Mutating a minibinder against a stress-response A/B barrel protein

The target was a stress-response A/B barrel domain-containing protein from Candidatus Giovannonibacteria, possibly a single domain of it.

Target sequence: MQQDVQEGALWHAVLISFRKDASPAVRHEIYSRYQTIAKECGGRAAGILLWKVEENFDLRKGDHLLEIAVFESKEALEAFRAHPKHKELTDILREVADWRLGDIPCDASDFEGDEFKRTGPRHCSLGHIKGRVDIIDPDGEVPMYEIEEQGGYSWGCPHPLHTH

The starting binder was a helical miniprotein of 67 residues: GVEEEMKEILKELYEKGAENYIEFHYKASQALLARVPPEEREKYQKIFNKLFYELEEKLTEKQKAEQ

Here is the predicted structure of the unmutated complex.
């Protein structure tokens, strides 16, 4: 990551707010499509340097999914937006959701420093819900605790990092 | 029945402050609908959808009360 980030790279963040008529099945379908869309649009070779889409933990403002990405340049972001696979997904999304986005400069130094590795308490674990995965998820495959153990400081943690 | 099982799952998600509730509700719905006769699946899908919207509203209100 650090070697690929040059001048002109950018962080791209998107908050997606599903409308009330977006069924749970449609929401899940969109979430699932977002897991693979960056790769389908060319991935790293197309200048998509980082891609993560997850359910938003904080529902207070009505946002349900958060996309965090790094593009090597504005041109890479524009090419991603124009990609037929991306257009197909956003045509579906537009029927059931609204979204807003932000773009800020990304520097190679954003990926430096051991402090990201050692600031381990992303939050207190909700692992008891994952312990019920065999009841809810017949495939039993997605370990939520990986996210919770790797960092962050608000997920289920009793710390005074309160919401505002 | 499957309706009561879904309610128990969603109550637990609510009480534990569930993350990834869209995924868990979907997975639970698929698992429970597989146990329903095909001719009743549309009926139970509608019930599970209603419970989803209720869960989402309750989770949102819980978080707002903590502001």

The site on the target comprised a loop (Lys20 to Ser23), a helix (Pro24, Ala25, Arg27, His28, Tyr31), strand residues Glu55 and His64, and a second loop (Phe57 to Arg60). All structures and binding outcomes here were computed, not measured. Each candidate was made from the best design so far, the reference, and compared with it.

The first candidate carried E23T and K64E. Binder Glu23, in helix 2, made a backbone hydrogen bond to target Glu55, with their negative charges close together; Lys64, in helix 3, lay against target Arg60. Predicted binding was stronger, and this became the reference. Thr23 kept the backbone bond, hydrogen-bonded further to Glu55 and touched target His28, while Glu64 stayed against Arg60. Each mutation plausibly relieved a like-charge repulsion, but neither was tested alone.

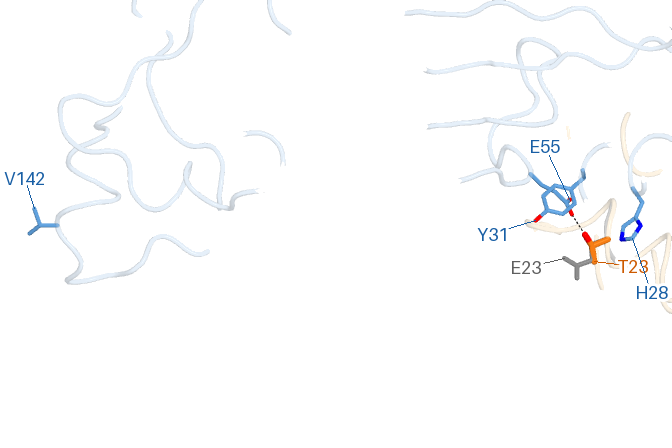
E23T near target His28 and Glu55, with the old side chain gray, the new one orange and target residues blue. Here and below, any dashes link polar atoms that lie close in one sampled model; some don't hold up in repeat predictions, and the text doesn't count them.

Next came E56L and L59N in helix 3. Binder Glu56 formed a salt bridge with target Arg27, and binder Leu59 touched the target's own Leu59. Predicted binding was far weaker, and the binder could not be placed reliably. Losing the ion pair, the hydrophobic contact or both could have been responsible.

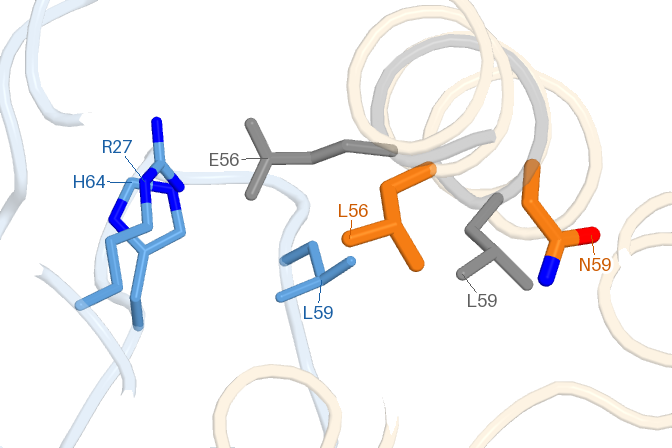
E56L and L59N overlaid on the reference pose, with target Arg27, Leu59 and His64.

E19K and Y53W changed a binder loop residue resting on target Phe57 and a helix 3 tyrosine hydrogen-bonded to the backbone of target Ala22. Predicted binding stayed about level. Lys19 still touched Phe57, and Trp53 spread over target Ala22, Ser23, Pro24 and Arg27, perhaps trading the hydrogen bond for surface contact.

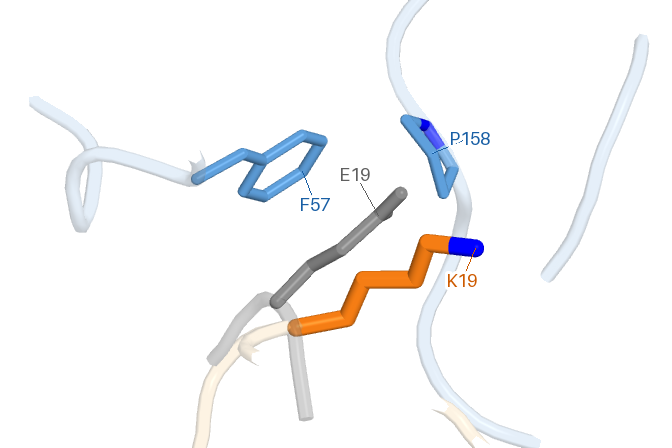
E19K with target Phe57 and Pro158.

Y53L altered the same tyrosine, the partner of target Ala22, on its own. There was little change in predicted binding. Leu53 only grazed target Lys20 and Arg27, and the binder resettled with its Ala18 against target Leu59. The tyrosine's hydrogen bond seemed dispensable.

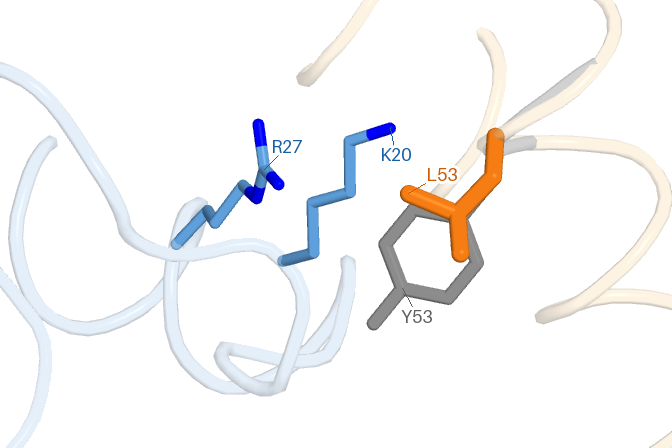
Y53L with target Lys20 and Arg27.

E56L was then tried singly, replacing the binder's salt-bridge partner for target Arg27. The result was far weaker predicted binding, with no dependable model of the complex. This mutation was thus sufficient for a loss like the earlier pair's, probably because leucine could not balance the arginine's charge.

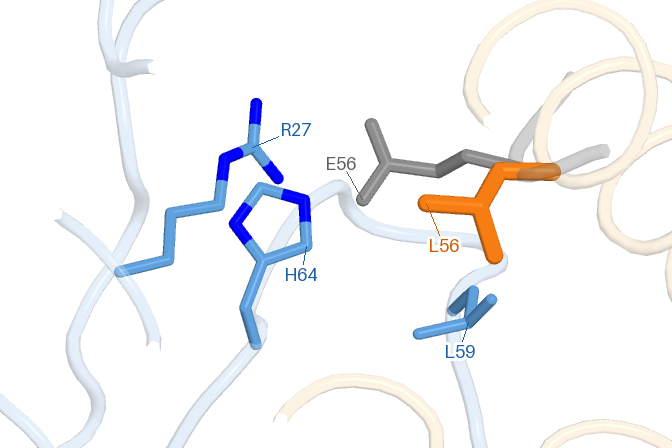
E56L overlaid on the reference pose, with target Arg27, Leu59 and His64.

The following candidate combined T23Q and H25D. Binder Thr23 engaged target Glu55 and His28, and His25 sat against target Pro24. Predicted binding was essentially unchanged. Gln23 kept the bonding to Glu55 and reached target Tyr31 instead of His28, while Asp25 scarcely met Pro24. Either neutral polar side chain appeared to suit position 23.

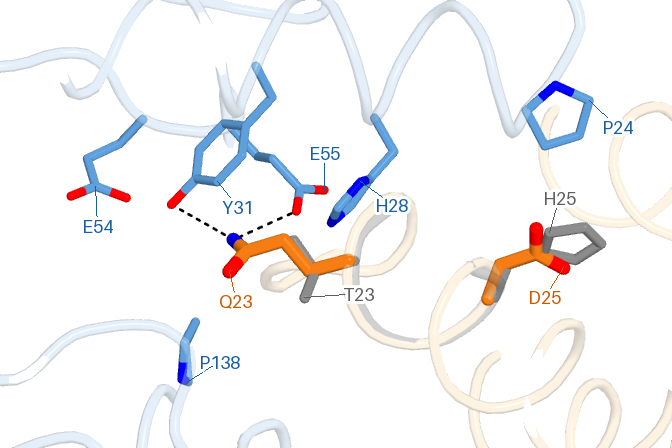
T23Q and H25D with target Pro24, His28, Tyr31 and Glu55.

I22G was paired with Y53L. Binder Ile22, in helix 2, nestled against target Arg27, His28 and Glu55 and made a backbone hydrogen bond to Glu55; Tyr53 bonded to target Ala22. This candidate was weaker in predicted binding. Gly22 retained only the backbone bond. Since Y53L alone had been neutral, the likely cause was the lost isoleucine packing, perhaps compounded by glycine's flexibility.

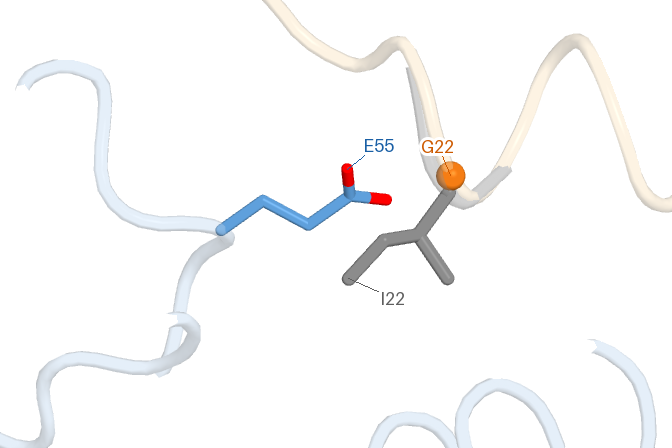
I22G with target Glu55.

E19D and Y21V came next. Binder Glu19 touched target Phe57, while Tyr21 lay against target Leu59 and bonded to Glu55 through its backbone. Predicted binding weakened. Asp19 still met Phe57 and Val21 kept the backbone bond, but Val21 and binder Thr60 were both out of contact with target Leu59, and Thr23 left target His28. Uncovering the leucine was a plausible cause, though the mutations were not separated.

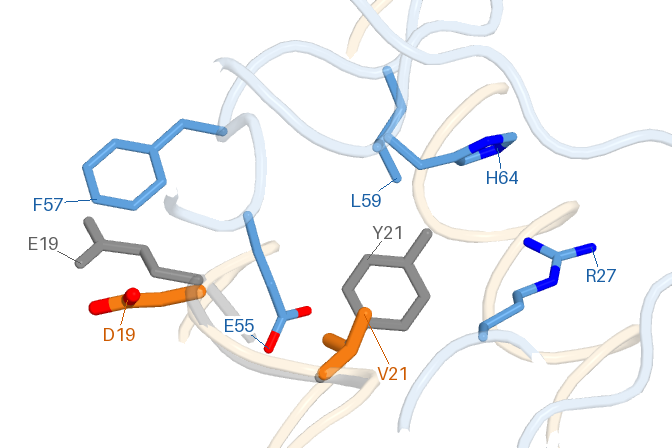
E19D and Y21V with target Glu55, Phe57 and Leu59.

E64P replaced the binder glutamate beside target Arg60, late in helix 3. Weaker predicted binding followed. Pro64 still touched Arg60, but binder Gln63 lost its hydrogen bonds to the backbone of target Phe57 and Leu59, and Thr60 lost that leucine too. Proline, lacking an amide hydrogen, probably distorted the end of the helix.

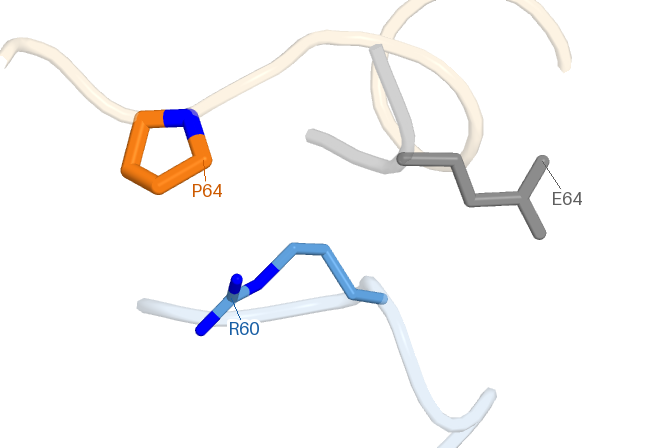
E64P with target Arg60.

N20G changed a binder loop asparagine that only brushed target Glu55. Predicted binding held about steady. Gly20 was equally peripheral, and binder Ala18 came against target Leu59 without evident benefit.

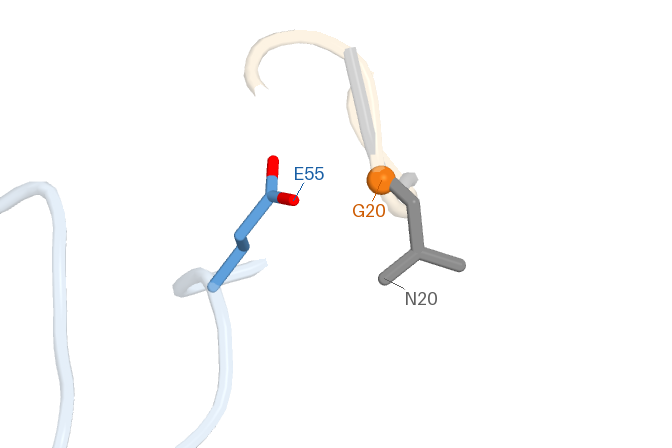
N20G with target Glu55.

N49D and F52Y were made together in helix 3, where binder Asn49 touched target Pro24 and Phe52 covered Pro24 and Arg27. The binding prediction hardly moved. Both replacements kept those contacts, Tyr52 added a hydrogen bond to Arg27, and binder Ala18 and Tyr53 gained contacts. The new bond may simply have replaced one to water.

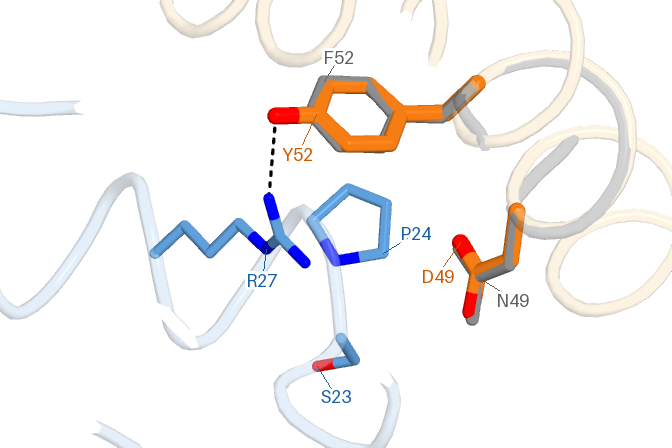
F52Y and N49D with target Ser23, Pro24 and Arg27.

Q63R targeted the binder glutamine that hydrogen-bonded to the backbone of target Phe57 and Leu59 and leaned on Arg60. Predicted binding became far weaker. Arg63 kept the Phe57 bond and the Arg60 contact but lost the bond to Leu59. Arginine cannot accept a hydrogen bond as glutamine's amide can, and its charge was probably unwelcome beside Arg60.

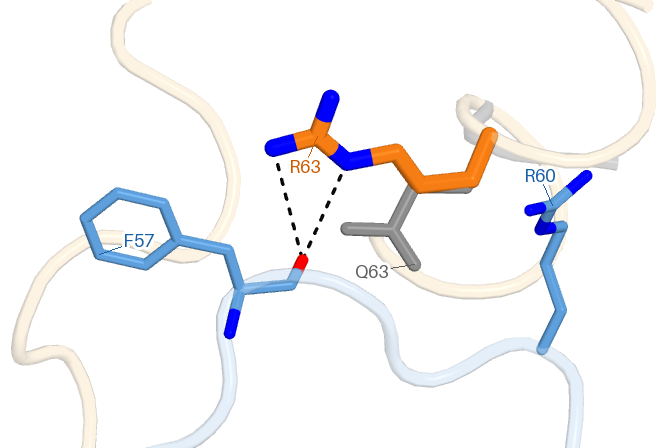
Q63R with target Phe57 and Arg60.

Another candidate joined N20G with T60V. Binder Asn20 skimmed target Glu55, and Thr60, in helix 3, contacted target Leu59. It showed stronger predicted binding and became the reference. Gly20 remained marginal, while Val60 and binder Ala18 touched the leucine. N20G alone had produced the Ala18 contact without a gain, which pointed to T60V: exchanging a hydroxyl for a methyl should suit a hydrophobic partner. T60V was not tested alone, however.

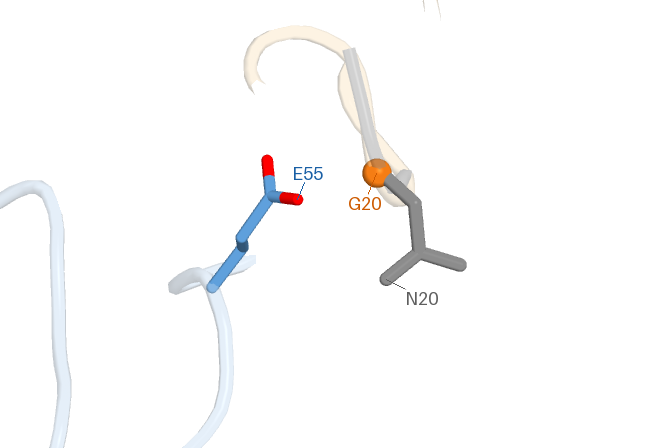
N20G with target Glu55.

F24K replaced a helix 2 phenylalanine that had touched target Met144 in the starting design but had no persistent partner in the reference. Predicted binding came out stronger, and the mutation was kept in a new reference. Lys24 had no regular partner either, although binder Tyr26 gained a contact with target Ala25. The contacts offered no clear explanation.

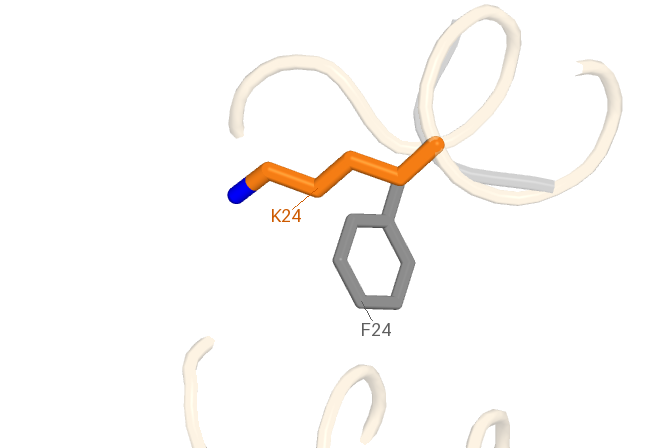
Close-up of F24K, with no target residue near enough to draw.

K27N changed another helix 2 residue without lasting target contact. Predicted binding was much the same. Binder Asn27 also stayed clear, and the contact between binder Tyr26 and target Ala25 disappeared, suggesting that it mattered little.

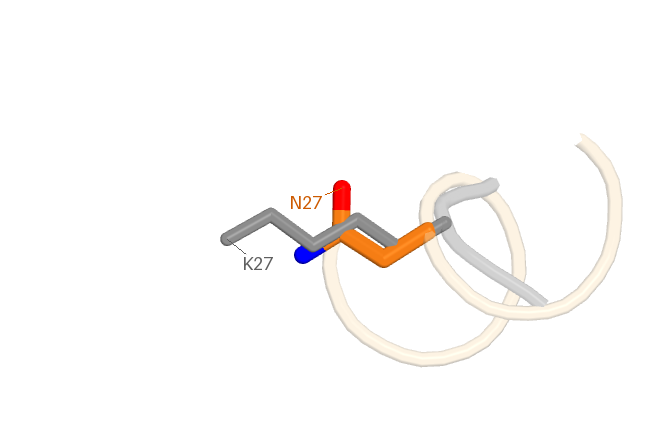
Close-up of K27N, with no target residue near enough to draw.

L10A shortened a binder leucine in helix 1 that had no consistent target partner. No appreciable change in binding was predicted. Ala10 likewise made no lasting contact, and binder His25 slipped off target Pro24 at no apparent cost.

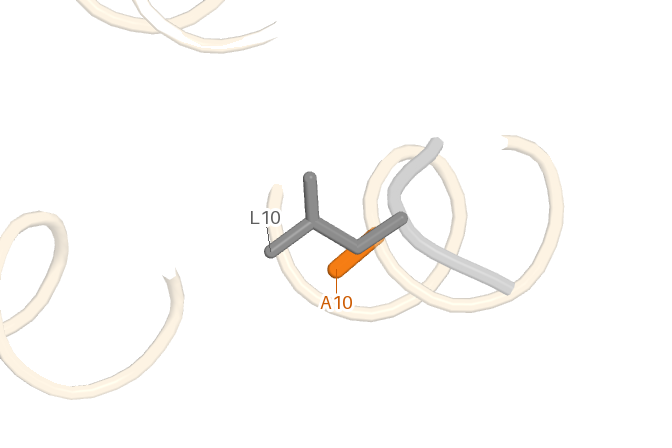
Close-up of L10A, with no target residue near enough to draw.

The best design overall was the F24K candidate, which also carried N20G, E23T, T60V and K64E. Its predicted binding was far stronger than the starting design's, and its interface was modelled with confidence.

Final sequence: GVEEEMKEILKELYEKGAEGYITKHYKASQALLARVPPEEREKYQKIFNKLFYELEEKLVEKQEAEQ

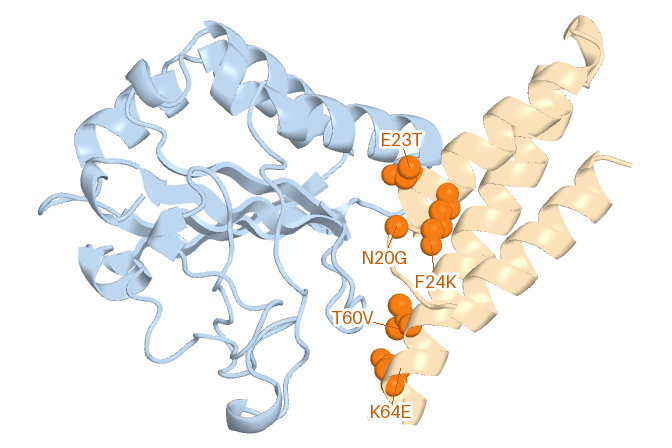
The final complex, with the target pale blue, the binder pale orange and side chains that differ from the start as orange spheres.

The predictions favored an interface carried by the start of binder helix 2 and the later turns of helix 3. Binder positions 21 to 23 held target Glu55 through backbone hydrogen bonds, preferably with a bulky hydrophobic residue at 22 and a neutral polar one at 23. Binder Glu56 paired with target Arg27 and, in the final model, hydrogen-bonded to target His64. Target Leu59 appeared to want hydrophobic cover, supplied by binder Tyr21, Leu59 and Val60. Binder Gln63 gripped the backbone of that loop, with Glu64 beside target Arg60. Binder positions 10, 20, 27 and 53 tolerated the changes tried, and lysine was preferred to phenylalanine at 24. The predictions argued against removing the acid at 56, shrinking 22 and probably 21, putting proline at 64, and placing like charges beside target Glu55 or Arg60, above all arginine at binder position 63.